The target is the C-terminal domain of a Sphingomonas protein annotated as anti-sigma K factor RskA. Its site consists mainly of two loops and the strands beside them, and the binder is a 112-residue nanobody. Every structure and binding outcome described here is computed, not measured.

Target: MLVAALGTEKPVPAVFEPATGRLRLAGSPAVAAGRVAQLWVIGGDATPHALGLLGDGDNALVLTGVDAARLVAGATLAVSDEPPGGSPQSTPTGPVVATGALRAV

Starting nanobody: EVQLVESGGGLVQAGGSLRLSCVASGITFDEDLVAWYRQPPGNERDWVATIFQDRTRYADSVKGRFTVSRDNAKNTLYLQMNSLEPEDTATYYCWDMFHAIWGQGTLVTVSS

In silico complex, binder last:
């Protein structure tokens, strides 16, 4: 089990189960009206990799393959504020509104 | 006001070296993901190098020749460019991921 707290003032807890690839968030960091929250992982390669878009309320993602392998202890989860449908490119285009480092529990 | 300002560009002969700087104001770099990109004349903007915490990554075309570093006390990102080739001719841009901000760029011209 890996856990992170996304943000500081109103942290969003995240829990990743490596055996199943399930990533669960208890909420979503706030973004501007008409925008969407997009989740990224930054690992040892110092490169943001998109994991998916977040909706309002609780979120559940099933990660497989290379995406799941990037979620290790010490990796950083980041959430950016993006246009509808997410970033049009391979990197965030809007500001990061929350981050948190993954830790083993 | 948040700004990134690049400097250190210029004309250099092939095989030479340059050091670029990017100074941030209105934000701090210390926990941010920051990167160098370049745009060759008439081409798209290409990724060059990234630093995040103590980790760095480089495009294959610059590995072993370029080094990215950061001085958090001076709020400055650096790009040391050695063994320059004419193909390195471009406008070099600094980018801060967390604030979604680009600098205005600094021109590097490598003559043969």
């Amino acid at each position: 089990m890996l856990v992170a707290a996304l943000g500081t003032e109103k942290p969003v807890p995240a829990v990743f189960e490596p055996a199943t690839g399930r990533l669960r968030l208890a909420g979503s960091p706030a973004v501007a009206a008409g925008r969407v929250a997009q989740l990224w992982v930054i690992g040892g390669d110092a490169t943001p990799h998109a994991l998916g878009l977040l909706g309002d309320g609780d979120n559940a993602l099933v990660l497989t393959g290379v995406d799941a392998a990037r979620l290790v202890a010490g990796a950083t989860l980041a959430v950016s504020d993006e246009p509808p449908g997410g970033s049009p490119q391979s990197t965030p285009t809007g500001p990061v509104v929350a981050t948190g480092a993954l830790r083993a529990v | 006001e948040v700004q990134l300002v690049e400097s250190g560009g210029g004309l250099v002969q092939a095989g030479g070296s340059l050091r670029l700087s990017c100074v941030a104001s209105g934000i701090t770099f210390d926990e941010d993901l920051v990167a160098w990109y370049r745009q060759p004349p008439g081409n798209e903007r290409d990724w060059v190098a990234t630093i995040f915490q103590d980790r760095t990554r480089y495009a294959d075309s610059v590995k072993g020749r370029f080094t990215v570093s950061r001085d958090n006390a001076k709020n400055t990102l650096y790009l040391q460019m050695n063994s320059l080739e004419p193909e390195d001719t471009a406008t070099y841009y600094c980018w801060d991921m967390f604030h979604a901000i680009w600098g205005q760029g600094t021109l590097v011209t490598v003559s043969s």

Numbering runs sequentially along each chain and follows no antibody scheme. One target loop spans G43 to P48 and the other T91 to V96, with I42, G74, T76 and T99 on nearby strands. The starting nanobody meets the first loop with CDR2, the second with CDR3, and target I42 with all three CDRs. Replacements are always in the nanobody, and each round is compared with the parent, the best design up to that point.

## Round 1

R57W/F98E has a negative predicted effect and is dropped. In the parent, binder R57 in CDR2 lies against target D45, while F98 in CDR3 covers target V96 and T99 and forms a backbone-to-backbone hydrogen bond with V96. The variant cannot be placed reliably. Losing a positive charge beside an aspartate could hurt, as could putting a carboxylate against valine.

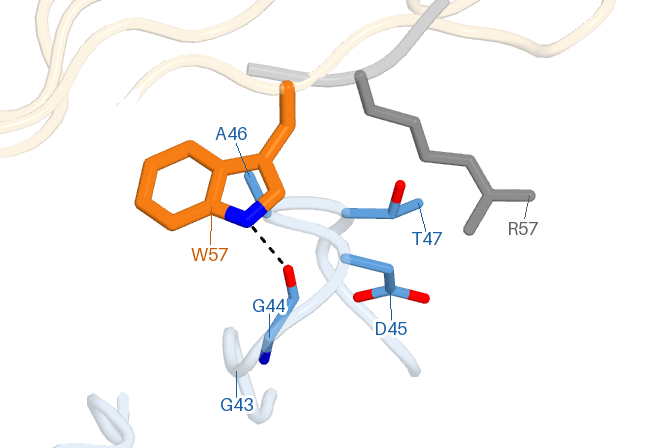
R57W near target G43 to T47, with the old side chain gray, the new one orange and target residues blue. Only one of the repeated predictions is pictured each time, with dashes for its possible hydrogen bonds; a bond that most other predictions lack is treated as absent in the text.

## Round 2

With T50P/R55K, predicted affinity increases greatly, and this design becomes the parent. In CDR2, proline rests on target A46 as threonine did. Lysine stays against target G44 but gives up arginine's contact and backbone hydrogen bond with G43. Binder W95 also reaches target P92. Proline may offer a firmer, less polar seat for the alanine, though the gain cannot be assigned to either replacement alone.

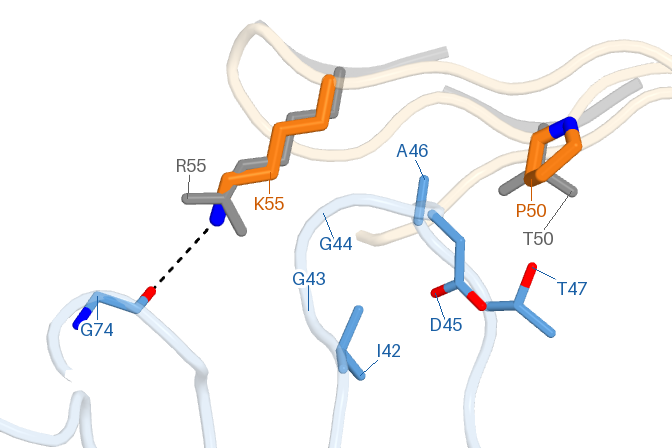
T50P and R55K with target I42 to T47 and G74.

## Round 3

F52Y/H99K is expected to be a stronger binder and is carried forward. Tyrosine keeps the CDR2 ring against target I42, A46 and T76 and adds a hydrogen bond to T76. Binder position 99 in CDR3 makes no lasting contact as either residue. The new bond is the likelier explanation, and the gain comes even though binder W95 loses target P92 and binder M97 loses target V96.

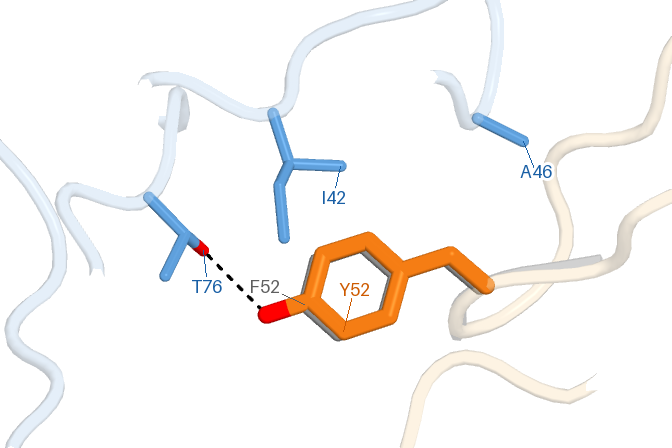
F52Y beside target I42, A46 and T76.

## Round 4

F29L/M97E sharply decreases predicted affinity, so the parent stays. Binder M97 in CDR3 lies among target I42, P48 and P92, whereas glutamate retains only P92. Binder L33 picks up target P48, and W95 loses target T91. A charge probably suits this nonpolar hollow poorly. Binder position 29 in CDR1 has no steady contact before or after, but could matter indirectly.

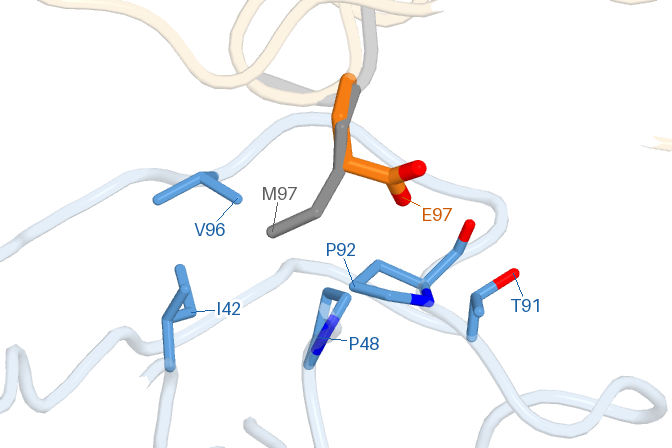
M97E among target I42, P48, T91, P92 and V96.

## Round 5

For L33V/Y52I, the predicted effect is strongly negative, and the pair is discarded. Binder L33 in CDR1 and Y52 both bear on target I42 in the parent. The variant has no dependable pose, so its contacts are unknown. Both new side chains are shorter and branch near the backbone, which may leave I42 poorly covered, and isoleucine cannot hydrogen-bond to target T76.

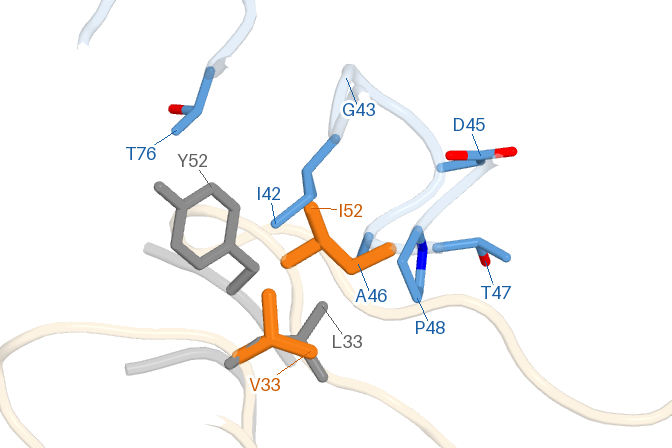
L33V and Y52I laid onto the parent's pose, near target I42, A46, P48 and T76.

## Round 6

M97H/F98Y is expected to be a much weaker binder and is not kept. In the parent both CDR3 residues touch target I42, with M97 also on target P48 and P92 and F98 on target V96 and T99. No trustworthy complex emerges. Histidine is stiffer and more polar than methionine, and tyrosine's hydroxyl may lack room or a partner here.

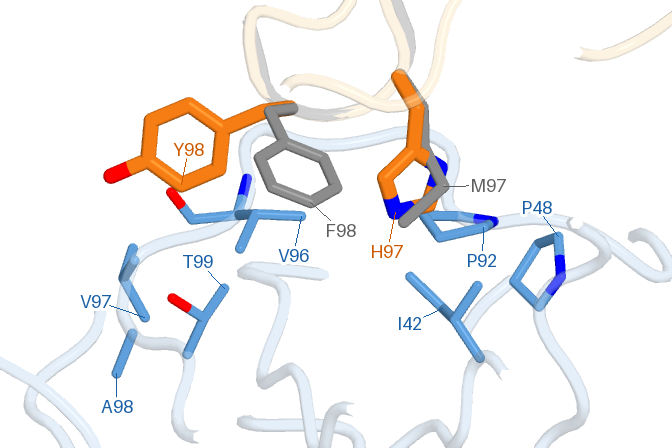
M97H and F98Y overlaid on the parent's pose, near target I42, P48, P92 and V96 to T99.

## Round 7

Predicted affinity falls steeply with F29I/K55N/A100V, leaving the parent in place. Asparagine keeps target G44 but not G43, which lysine touches in this parent. Valine in CDR3 sits on target G94 and P95 just as alanine does. Position 29 remains out of contact, and binder W95 loses target T91, as in the earlier F29 variant. These modest shifts do not explain so large a loss.

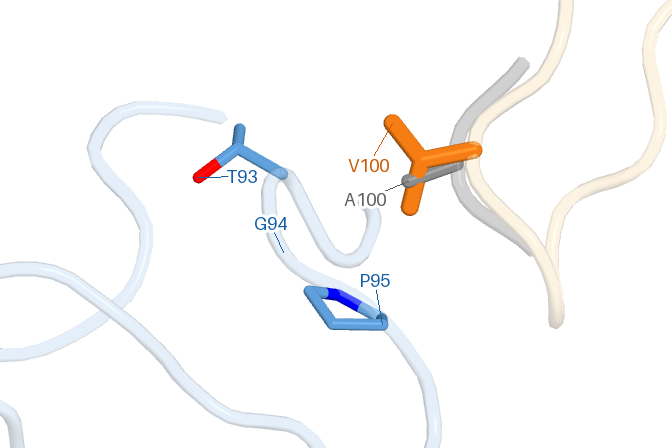
A100V beside target T93, G94 and P95.

## Round 8

T56L/R57T/F98Y has a large negative predicted effect and is set aside. In the parent's CDR2, T56 only grazes target G44 and A46, while R57 lies on target D45 and hydrogen-bonds to target T47. The variant's placement is uncertain. Threonine lacks arginine's reach and charge, but F98Y appears in a second large loss and is also suspect.

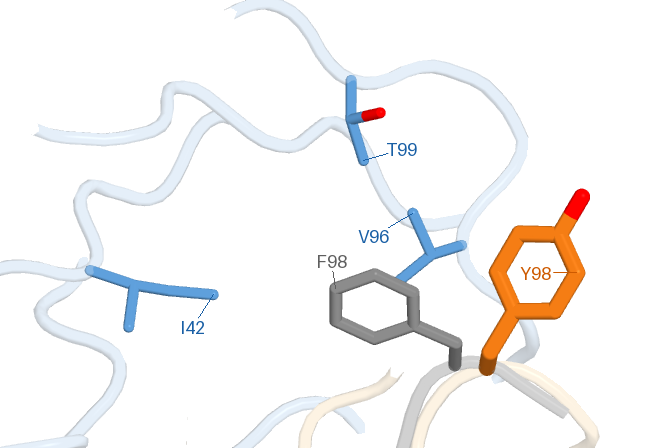
F98Y superposed on the parent's pose, with target I42, V96 and T99.

## Round 9

L33Y/Y52W/F98S is expected to be a far weaker binder and goes no further. All three binder positions touch target I42 in the parent, and the variant finds no convincing pose. Larger rings at 33 and 52 may crowd that residue, while serine at 98 would remove most of the nonpolar surface covering target V96.

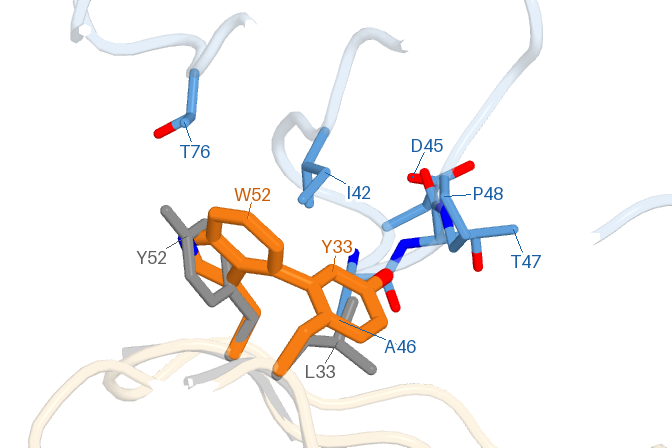
L33Y and Y52W laid onto the parent's pose, near target I42, D45 to P48 and T76.

## Round 10

P50T/K55G greatly decreases predicted affinity, and the parent is retained. Binder P50 rests on target A46 and K55 on target G43 and G44, but the variant yields no reliable complex. Giving up proline while adding glycine could loosen CDR2, and glycine has no side chain to lay against the target loop.

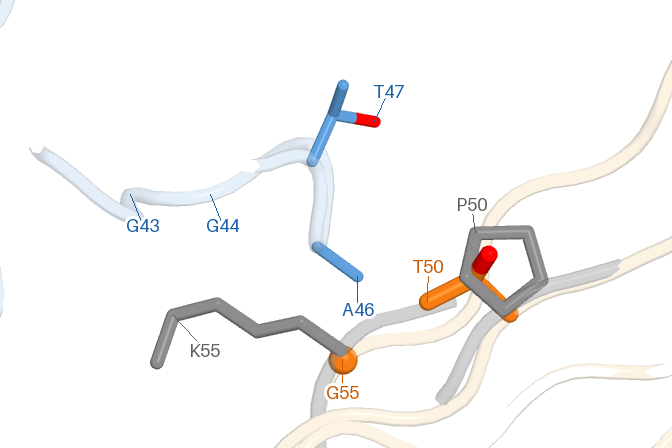
P50T and K55G overlaid on the parent's pose, with target G43, G44, A46 and T47.

## Round 11

The predicted effect of L33V/P50A/I51A is markedly negative, so none is adopted. In the parent, L33 meets target I42, P50 meets target A46, and I51 in CDR2 only brushes A46. The variant's position is unresolved. Each side chain shrinks, which may thin the interface, and losing isoleucine could also weaken the nanobody's internal support for CDR2.

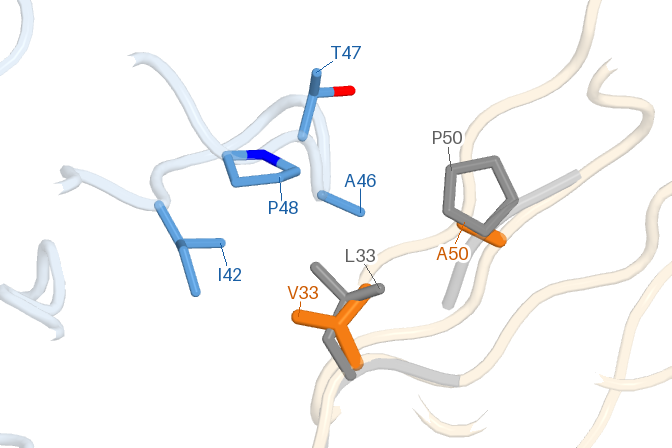
L33V and P50A superposed on the parent's pose, near target I42 and A46 to P48.

## Round 12

Q53L/W95N is expected to be a weaker binder and is dropped. Binder Q53 in CDR2 skims target T76, and W95 in CDR3 leans on target T91. Neither new residue holds a contact. Losing the large ring is the more plausible cost, since it may both meet the target and support CDR3.

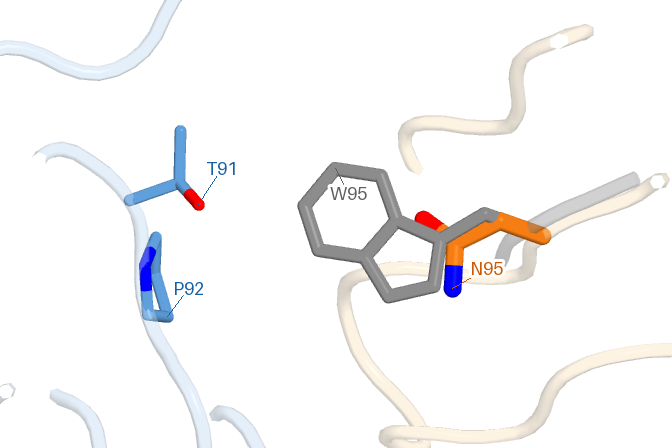
W95N near target T91 and P92.

## Round 13

With K55T/A100M, predicted affinity decreases substantially, and the parent stands. K55 lies along target G43 and G44, and A100 against target G94 and P95. The variant cannot be positioned with confidence. Methionine may be too long for this close approach to the target backbone, or branched threonine may disturb the CDR2 turn.

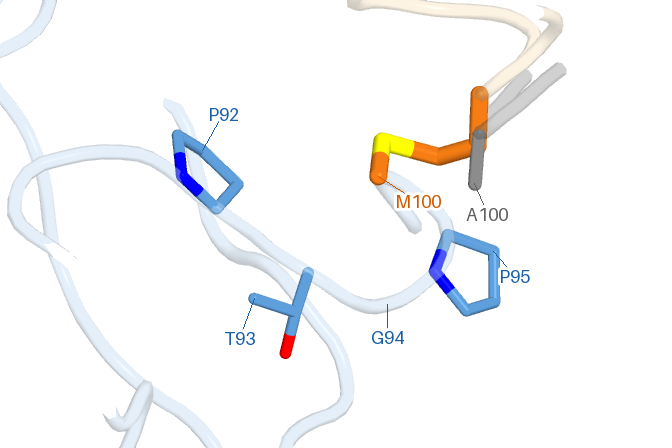
A100M beside target P92 to P95.

## Round 14

Y52W/R57E has a strongly negative predicted effect and is rejected. The parent's hydrogen bonds from Y52 to target T76 and from R57 to target T47 are both at stake, and no dependable pose remains. Tryptophan is bulkier and lacks the hydroxyl, while glutamate would be expected to repel target D45.

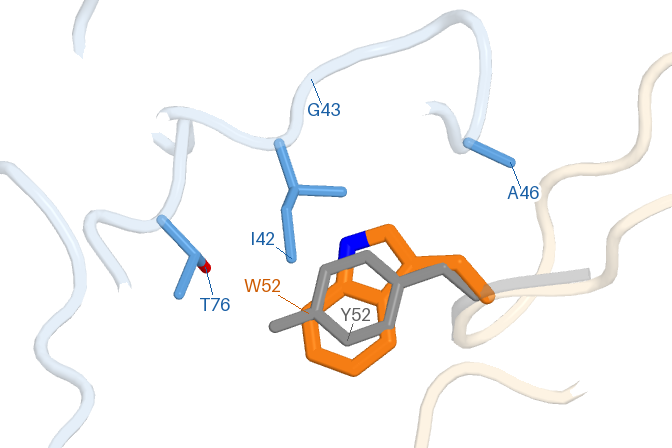
Y52W with target I42, G43, A46 and T76.

## Round 15

K55N/W95Y/A100V increases predicted affinity and becomes the parent. Asparagine holds target G44 without G43, and valine keeps target G94 and P95. Tyrosine gives up tryptophan's contact with target T91 and only brushes P92. Binder M97 now reaches T91, and binder L33 gains target P48, so the smaller ring may let its neighbours settle closer.

Round 7 shares the same parent and the same K55N/A100V, but has F29I instead of W95Y. The opposite outcomes suggest that F29I is harmful, that W95Y is helpful, or both.

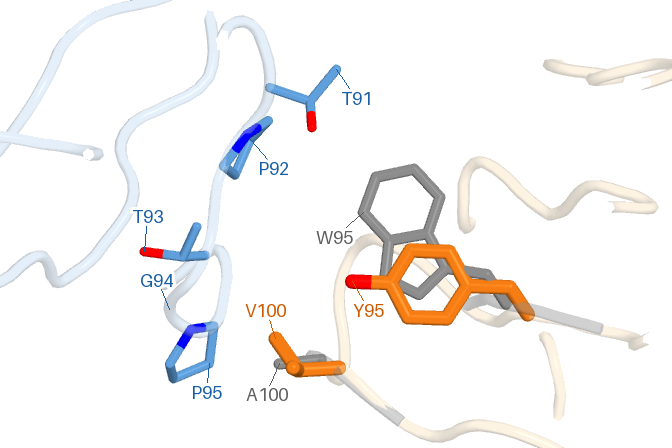
W95Y and A100V along target T91 to P95.

## Round 16

P50T/N55S is expected to be a much weaker binder and is not carried forward. Threonine still touches target A46. Serine keeps target G44, hydrogen-bonds to its backbone and also reaches A46. These contacts do not account for the loss. Every variant that gives up P50 does poorly, which hints that proline's rigidity matters, although it is never changed alone.

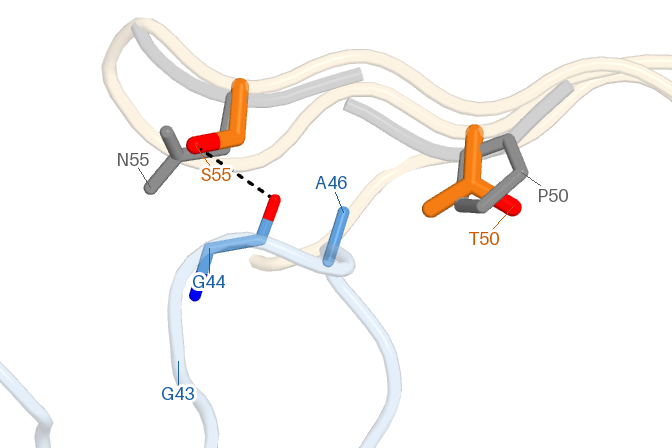
P50T and N55S beside target G43, G44 and A46.

## Round 17

L33R/Y52N/N55D decreases predicted affinity by a wide margin, so the parent is unchanged. There, L33 covers target I42 and P48, Y52 spans target I42, A46 and T76, and N55 meets target G44. The variant has no credible pose. Arginine and asparagine bring charge and polarity to a nonpolar patch, and aspartate adds a negative charge near target D45.

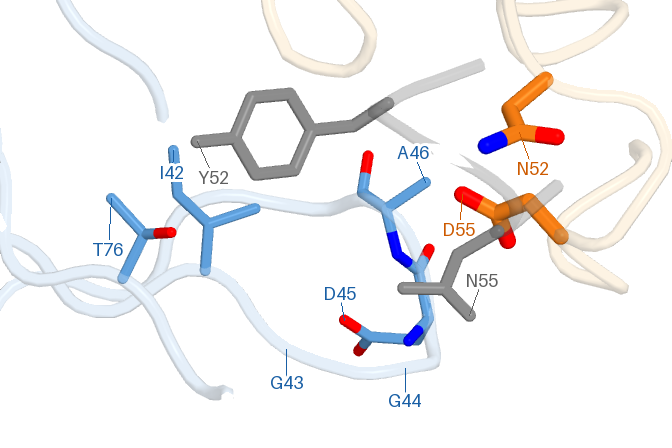
Y52N and N55D laid onto the parent's pose, near target I42 to A46 and T76.

## What the predictions favor

The best design comes from round 15 and carries T50P/F52Y/R55N/W95Y/H99K/A100V relative to the start. Its modelled interface is confident, and it is expected to be a much stronger binder than the starting nanobody.

Final nanobody: EVQLVESGGGLVQAGGSLRLSCVASGITFDEDLVAWYRQPPGNERDWVAPIYQDNTRYADSVKGRFTVSRDNAKNTLYLQMNSLEPEDTATYYCYDMFKVIWGQGTLVTVSS

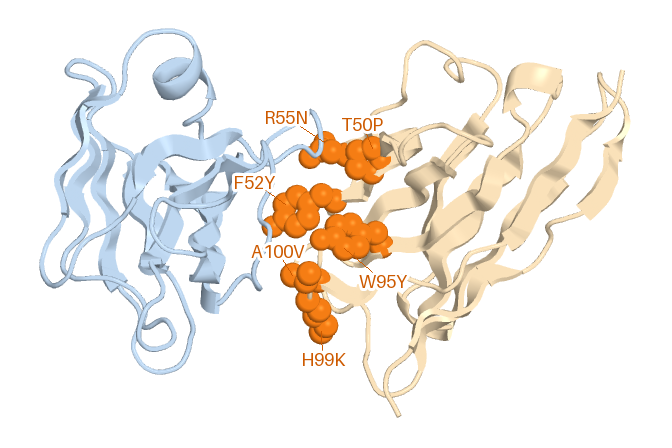
The final complex, with the target pale blue, the binder pale orange and side chains that differ from the start as orange spheres.

Because every round combines replacements, the preferences for single positions are inferences. The predictions favor nonpolar cover around target I42, supplied by binder L33, Y52 and F98. Tyrosine at 52 also hydrogen-bonds to target T76, while phenylalanine at 98 covers target V96 and T99 and pairs its backbone with V96. Flexible, uncharged M97 fits among target P48, T91 and P92.

Along the first target loop, they favor binder proline at 50 against A46 and arginine at 57 beside D45 and T47. Lysine or asparagine can serve at 55 against target G44, where backbone hydrogen bonds do not track with better outcomes. Along the second loop, they favor an aromatic residue at binder 95, with tyrosine in the best design, and alanine or valine at 100 against target G94 and P95.

The changes to avoid are charged or more polar residues at binder 33, 97 and 98, shrinking or enlarging the side chains at 33 and 52, and acidic residues near target D45. Binder F29 is also best left alone, since both variants that replace it have much lower predicted affinity even though it makes no steady contact with the target.